Engineer: The site mixes exposed charges with nonpolar patches, mostly on helices, so an antibody has to satisfy polar groups while covering greasy ones. The target is a deazaflavin-dependent oxidoreductase of the nitroreductase family, from Nocardiaceae.

Target: MLGPIGAPVILLTTTGRKSGQPRTQPLLYVHDGDTLYVIGSNFGQAHHPAWTGNLLAEPRATVAIAGERIRVRATPVTEEAVKESVFARFVEITGAYAAYRDRTTRDLRIFALTRD

Starting Fv: VH: QVQLVQSGGEVKKPGASVKVSCKASGYTSTFYMDSWVRQAPGQGLEWMGWIASHNGRTNYEQKFQGRVTMTTDTSTGTAYMELRSLTSDDTAVYYCARRYFGSKKKSSNYRIDVWGQGTTVTVSS VL: DIQLTQSPDSLAVSLGERATINCKSSQSLFFSPILRNELAWYQQKPGQPPKLLIYWADKRASGVPDRFSGSGSGTDFTLTISSLQAEDVAVYYCQQSLFNILTFGGGTKVDIK

Predicted structure:
């Protein structure tokens, strides 16, 4: 799903870690070649968004992007330099992300999504 | 406590280019995004584009695409905007506006609205 | 492209009285992935750069007096100065920043009656 100005939004479908049921979220993303990145921000709440826990438990997921459905595998981004670079790309989309990280103190979960 | 200091005013002839600089004093981070905004005499504010310091990526407003080049030197905290093929319609005050961002808490303010003092560019035939 | 229309173009208000400025966007500025309206208000006095007053439609920037408030959502937004002071004579601009593409409204000049 694209936003009003063609904003880079995907629909990510994960497997609910408790229910086993598909759970779909609209997320901002950035890309580097064929790799998509998504970032867990819960708008200042203390705990991580549920979809991030779903991906840790079952890394296979589906992405709807630009009218296509793509099977992906999620890999947590753990290297600090890569996290900083990806975070800066999200701030390029909207500066609001800088404020959200600053206000929560929790470690942000960033996932690399690659074609499965 | 961060201030942005812009280069001095310039008078140019049609067809020339101008390059305006914008340097931080009290510099605190290498991660920022600069917007360039201009204001013609008696008129409103017009966004020209932005540049991201961390990778030099730019996004130019369509009106300026092909005539503008924005660059940044993160080692000095200095941004540059060059506007080419000037006409009298480019007579304006040119502002830089900087937003700092990043992962470090002291440097990750999401809504820092730091503006330079403005640079007057006059294009006269 | 997103268009911002401010009204009125100019406004004269007696000292201590309320000033109300409207901004209308051609598209919704509410961005659901971050749950925010990407709308800001700026004040500009002659010979000075713009000064941020309000961001995210209703949040006052640091150091901005309580008499300034923002409201609205989606396409319709309002800046209110609850009790106009002499130092509030300026031009006021709304500005959208959806996806970091910036558009300014045409401005509203506020004078003392």
């Amino acid at each position: 799903m694209l936003g009003p100005i063609g904003a880079p939004v995907i629909l990510l479908t994960t497997t609910g870690r408790k229910s086993g049921q598909p759970r779909t979220q609209p997320l901002l993303y950035v890309h580097d070649g064929d790799t998509l990145y998504v970032i867990g921000s819960n708008f200042g709440q203390a705990h991580h968004p549920a979809w991030t826990g779903n991906l840790l438990a079952e890394p296979r997921a589906t992405v709807a992007i630009a009218g296509e459905r793509i099977r992906v595998r999620a890999t947590p981004v753990t290297e600090e330099a890569v996290k900083e670079s990806v975070f800066a790309r999200f701030v390029e989309i909207t500066g609001a992300y800088a404020a959200y990280r600053d206000r929560t103190t929790r470690d942000l979960r960033i996932f690399a999504l690659t074609r499965d | 406590q961060v201030q942005l200091v812009q280069s001095g005013g310039e008078v140019k002839k049609p067809g020339a280019s101008v390059k305006v600089s914008c340097k931080a004093s009290g510099y605190t981070s290498t991660f920022y995004m600069d917007s360039w905004v201009r204001q013609a005499p008696g008129q409103g504010l017009e966004w020209m584009g932005w540049i991201a310091s961390h990778n030099g990526r730019t996004n130019y407003e369509q009106k300026f695409q092909g005539r503008v080049t924005m660059t940044t030197d993160t080692s000095t905290g200095t941004a540059y905007m060059e506007l080419r093929s000037l006409t009298s319609d480019d007579t304006a005050v040119y502002y830089c506006a900087r937003r700092y961002f990043g992962s470090k808490k002291k440097s990750s303010n999401y809504r820092i609205d730091v503006w330079g003092q403005g640079t007057t560019v006059t294009v006269s035939s | 492209d997103i268009q911002l229309t401010q009204s009125p173009d100019s406004l004269a208000v007696s000292l201590g009285e309320r000033a109300t400025i409207n901004c209308k966007s051609s598209q919704s500025l509410f961005f659901s992935p971050i749950l925010r309206n990407e709308l800001a208000w700026y004040q500009q006095k002659p010979g000075q750069p713009p000064k941020l007053l309000i961001y995210w439609a209703d949040k006052r920037a640091s150091g901005v007096p309580d008499r300034f408030s923002g409201s609205g959502s989606g396409t319709d937004f309002t800046l209110t100065i609850s009790s106009l002071q002499a130092e509030d004579v300026a031009v006021y601009y709304c500005q959208q920043s959806l996806f970091n593409i910036l558009t300014f409204g045409g401005g509203t000049k506020v004078d003392i009656k």

Analyst: Every structure and outcome here comes from computation, not measurement. H: and L: mark the binder's heavy and light chains, each numbered sequentially; residues without a prefix are the target's.

Engineer: Does L:R36V/L:F99D make a better or a worse binder?

Analyst: A worse one, by prediction. The mutations remove a like charge near R103, but also put a carboxylate where L:F99, in CDR-L3, packs on I5 and A7. That may be the cost, though the variant has no reliable pose to inspect.

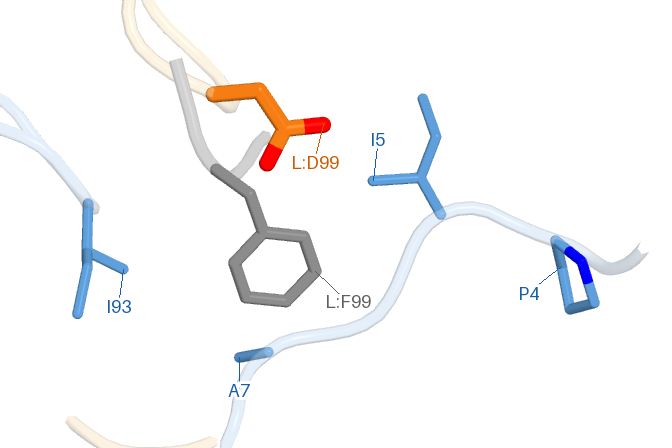
L:F99D near I5 and A7, with the old side chain gray, the new one orange and target residues blue. Each close-up shows one of several predicted models, with close polar atoms joined by dashes; only those that persist from model to model count as bonds in the text.

Engineer: Which direction does binding move with H:G102I/H:S103R/H:S108W/L:N100H?

Analyst: Downward, in the model. In the baseline, H:S103 hydrogen-bonds to E84, and L:N100 to the backbone of V91 and E92. Larger side chains could disrupt both, but the new placement is uncertain.

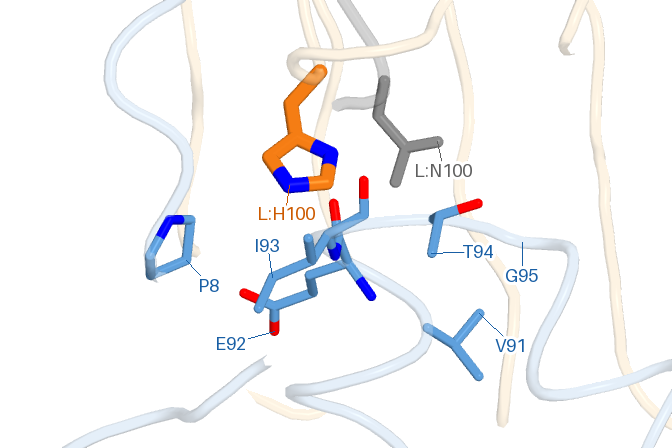
L:N100H beside V91, E92 and T94.

Engineer: Does H:N55Y/H:R57Y/L:I34N/L:I101F reduce binding?

Analyst: Yes, it is predicted to. In CDR-H2, H:N55 hydrogen-bonds to E92 and H:R57 forms a salt bridge with it; in CDR-L1, L:I34 lies against A96 and Y100. No convincing pose emerges, but losing that positive charge and making a nonpolar contact polar are plausible costs.

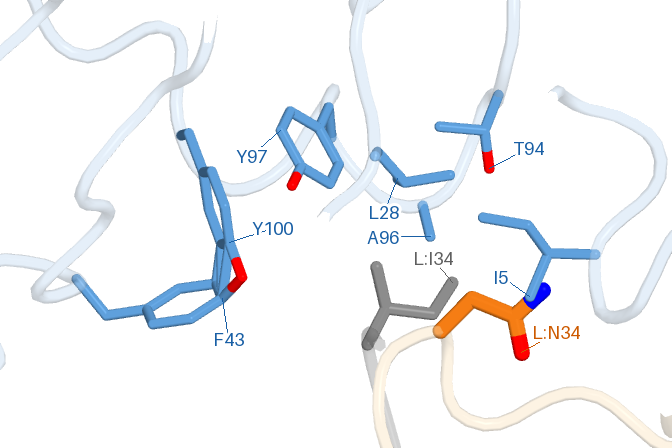
L:I34N near A96 and Y100.

Engineer: What would you expect from H:F101I/L:Q27L/L:W56T/L:N100L?

Analyst: Probably weaker binding. The rings of H:F101, against A88 and V91, and L:W56, across A96, A99, Y100 and R103, give way to smaller groups. Leucine also lacks the hydrogen-bonding amide of L:N100. With no dependable pose, I cannot separate these effects.

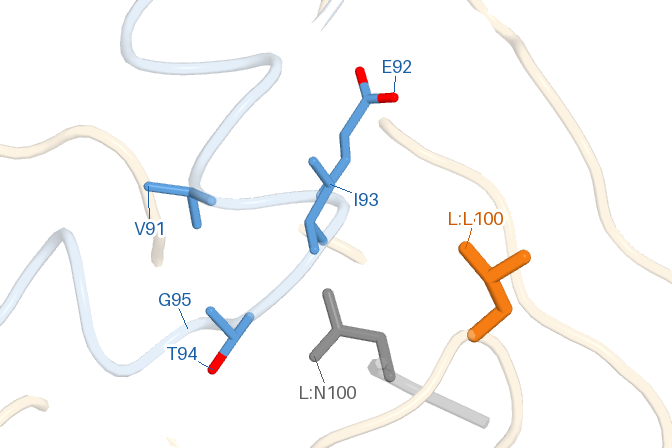
L:N100L beside V91, E92 and T94.

Engineer: Does H:A52S/H:R57K/L:P33Y/L:I34L weaken the interaction?

Analyst: Yes, the computed interaction weakens. H:A52 and H:R57 both meet E92, while L:P33 and L:I34 sit by L28 and Y100 respectively. Shape may matter at these spots, but the model cannot place the variant confidently.

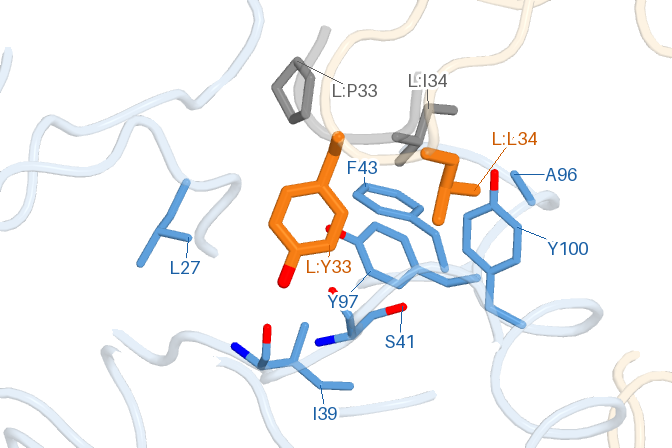
L:P33Y/L:I34L near F43, A96 and Y100.

Engineer: Is L:F31L/L:N37F better or worse?

Analyst: Better, by prediction, and it becomes the baseline. In CDR-L1, L:L31 keeps the phenylalanine's contact with L28 and trades A7 for T94. L:N37 and L:F37 both lack steady target contact. Elsewhere, H:M33 gains packing on V91 and L:F99 on I93, suggesting a closer fit against the helix.

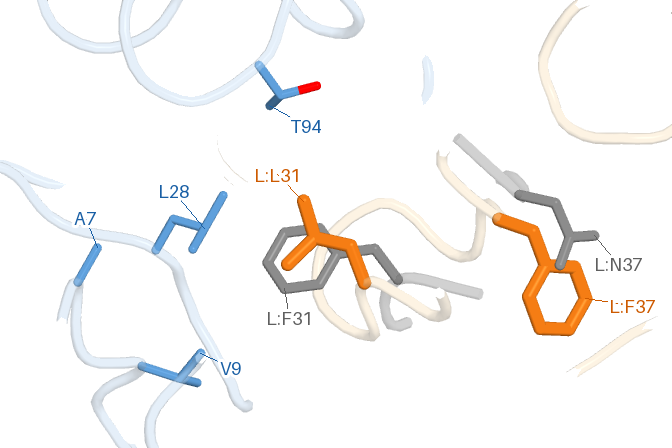
L:F31L/L:N37F with A7, L28 and T94.

Engineer: Which way does binding go with L:L98Q/L:N100K?

Analyst: Sharply downward, in the model. L:L98 only grazes P4, whereas L:N100 now has hydrogen bonds to the backbone of V91, E92 and I93. Lysine probably cannot reproduce the compact amide's fit, though no trustworthy pose confirms it.

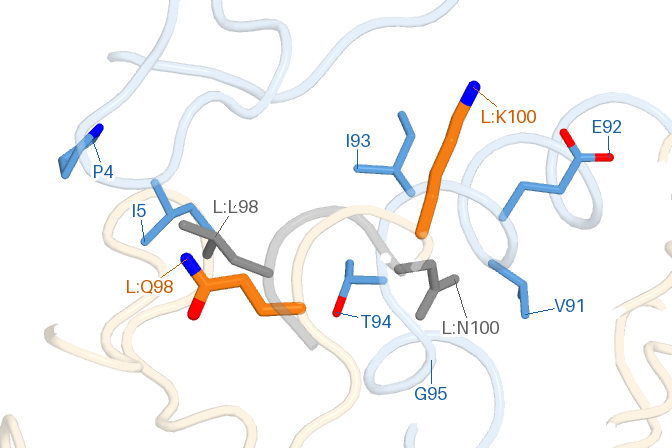
L:L98Q/L:N100K near P4, V91, E92 and I93.

Engineer: Does H:M33L/H:S107R/L:R36V/L:N100L reduce binding?

Analyst: Yes, the predicted drop is large. The L:N100 amide goes again, as does the methionine in CDR-H1 that rests on V91 and E92. Either could matter; the variant's position is unresolved.

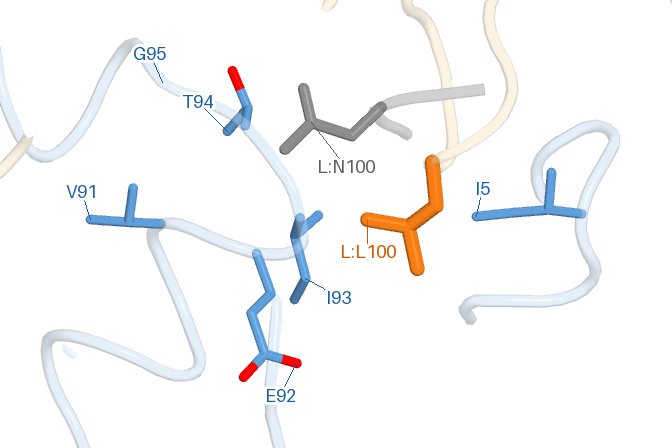
L:N100L beside V91, E92 and I93.

Engineer: What should H:G102S/H:S103I do?

Analyst: Probably strengthen binding, and the pair is carried forward. Both CDR-H3 residues hardly touch the target in the current baseline. Now H:S102 hydrogen-bonds to E84, while H:I103 packs on K83, E84, F87 and L108 and bonds through backbone to E84 and R101. A small hydroxyl beside a branched hydrophobe seems to suit this mixed patch.

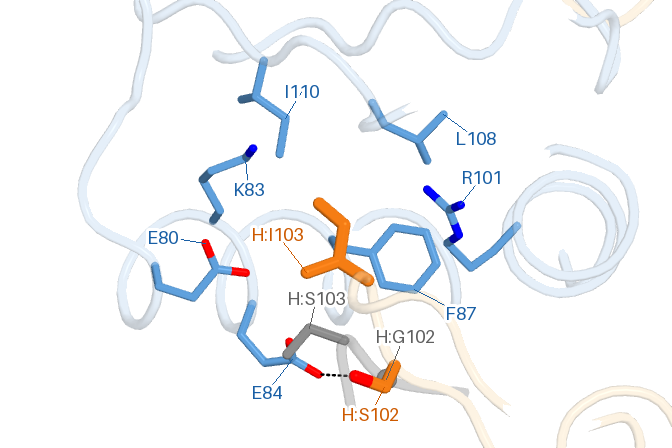
H:G102S/H:S103I among K83, E84, F87, R101 and L108.

Engineer: Does H:F31Y/H:S102R/H:Y110N/L:I34F weaken the interaction?

Analyst: Yes, by prediction. H:R102 gains a salt bridge with E84, and H:Y31 retains packing on E84 and A88. L:F34 spreads onto F43 and Y97, but the backbone hydrogen bond to Y100 disappears, as does the bond from L:E38 to T94. Those losses may outweigh the additions.

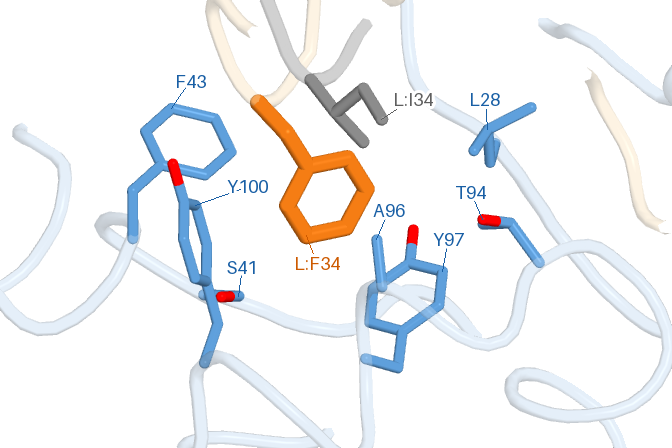
L:I34F among F43, A96, Y97 and Y100.

Engineer: Does H:F31Q/H:K105P/H:R111Y/L:I101K give a better or a worse binder?

Analyst: A better one in the model, and the new baseline. H:Q31, in CDR-H1, replaces ring packing with hydrogen bonds to the side chain and backbone of E84. H:P105 settles on R101 and T105, which the lysine only brushed. H:Y111 trades a backbone bond to D102 for packing on A99, and L:K101 makes no lasting contact. H:H54 also switches from E92 to S85. No single mutation can take the credit.

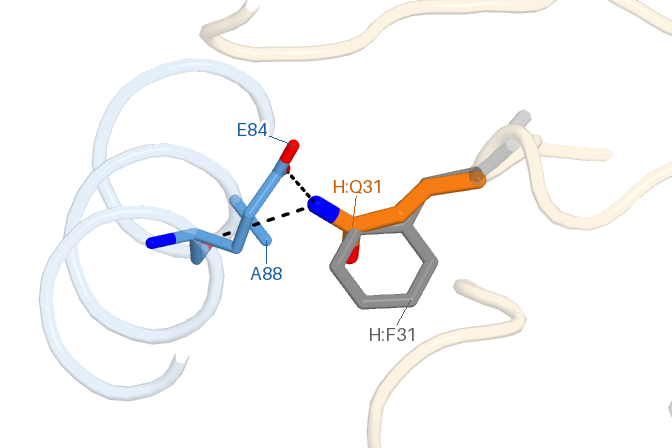
H:F31Q beside E84 and A88.

Engineer: Where does binding move with H:S102E/H:Y110D/H:Y111W/L:I34M?

Analyst: Far downward, by prediction. One new carboxylate replaces the hydroxyl bonded to E84, inviting repulsion. Another replaces H:Y110, which now covers V91, G95 and A98. Both look like poor matches, but there is no credible pose to check.

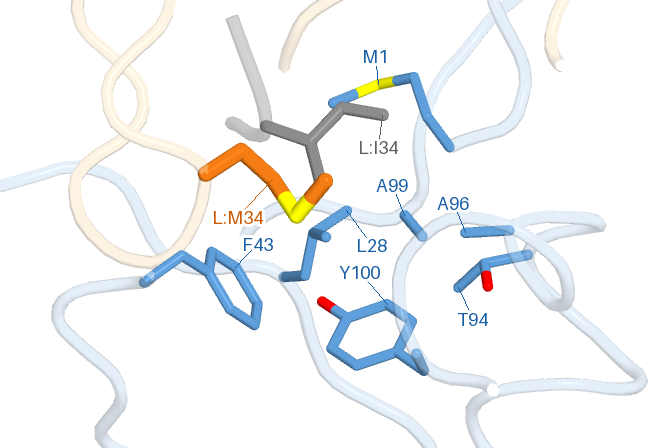
L:I34M near T94, A96 and Y100.

Engineer: Does H:F101Y/H:Y110T/L:P33T/L:I34V reduce binding?

Analyst: Yes, the modelled loss is large. H:Y101 and L:T33 keep their predecessors' contacts, but H:T110 gives up V91, G95 and A98, and L:V34 no longer reaches T94. H:Q31 and H:N109 also lose hydrogen bonds. The smaller side chains may leave the helical surface poorly covered.

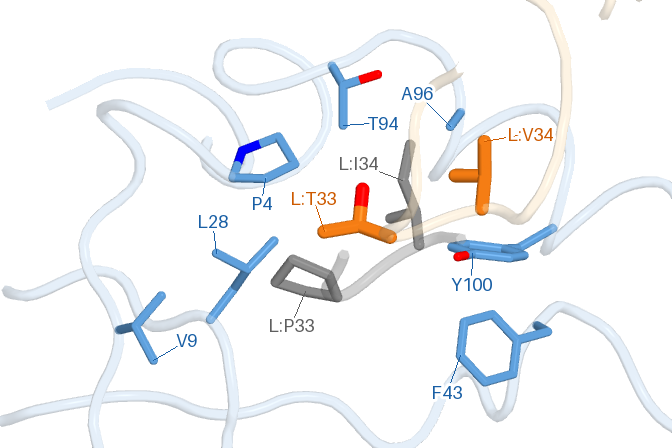
L:P33T/L:I34V near L28, T94, A96 and Y100.

Engineer: What would you expect of H:H54Y/H:R57K?

Analyst: Probably much weaker binding. H:Y54 packs on A88 and R89 but loses the histidine's hydrogen bond to S85. H:K57 keeps the E92 salt bridge without the arginine's packing. The pose shifts, and contacts with V91, D102 and Y100 are lost elsewhere, so charge alone seems insufficient here.

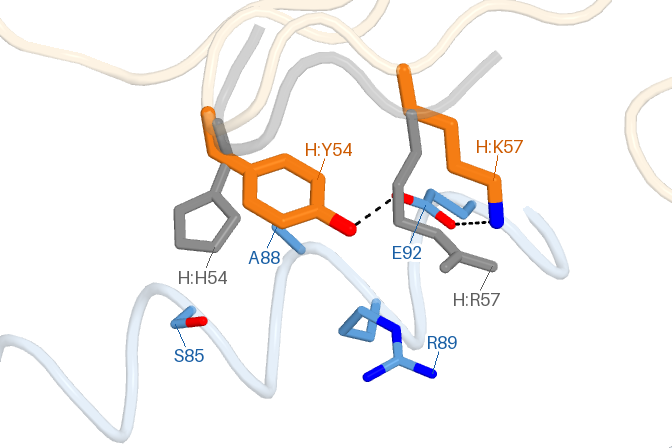
H:H54Y/H:R57K with S85, A88, R89 and E92.

Engineer: Which design comes out best overall?

Analyst: The one combining L:F31L/L:N37F, H:G102S/H:S103I and H:F31Q/H:K105P/H:R111Y/L:I101K. It is predicted to bind far better than the start, with moderate confidence in its interface.

Its sequence: VH: QVQLVQSGGEVKKPGASVKVSCKASGYTSTQYMDSWVRQAPGQGLEWMGWIASHNGRTNYEQKFQGRVTMTTDTSTGTAYMELRSLTSDDTAVYYCARRYFSIKPKSSNYYIDVWGQGTTVTVSS VL: DIQLTQSPDSLAVSLGERATINCKSSQSLFLSPILRFELAWYQQKPGQPPKLLIYWADKRASGVPDRFSGSGSGTDFTLTISSLQAEDVAVYYCQQSLFNKLTFGGGTKVDIK

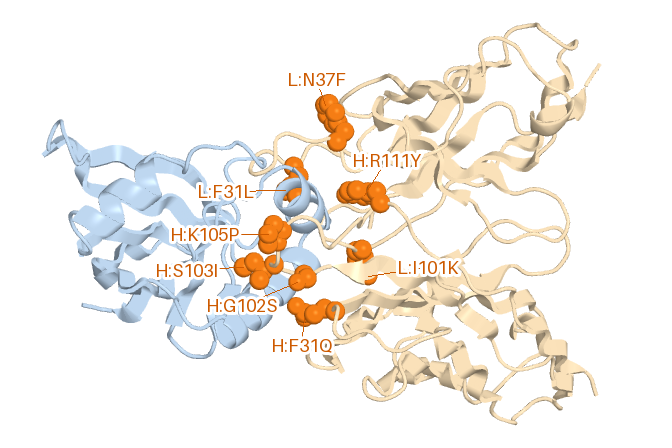
The final complex, with the target pale blue, the binder pale orange and side chains that differ from the start as orange spheres.

Engineer: What does this target want from a binder?

Analyst: The predictions favor polar partners for its glutamates: H:Q31 and H:S102 at E84, and H:N55 and H:R57 at E92. They also favor H:H54 at S85 and the small amide of L:N100 against the V91 and E92 backbone.

Between these, they favor well-fitted nonpolar groups: branched H:I103 by F87 and L108, L:L31 and L:I34 around T94, and rings at H:F101, H:Y110 and L:W56 along the helices.

They disfavor acids facing E84 or nonpolar patches, shrinking those rings, and replacing L:N100, L:I34 or H:R57, even conservatively. Every round changes several residues, so these preferences remain inferences.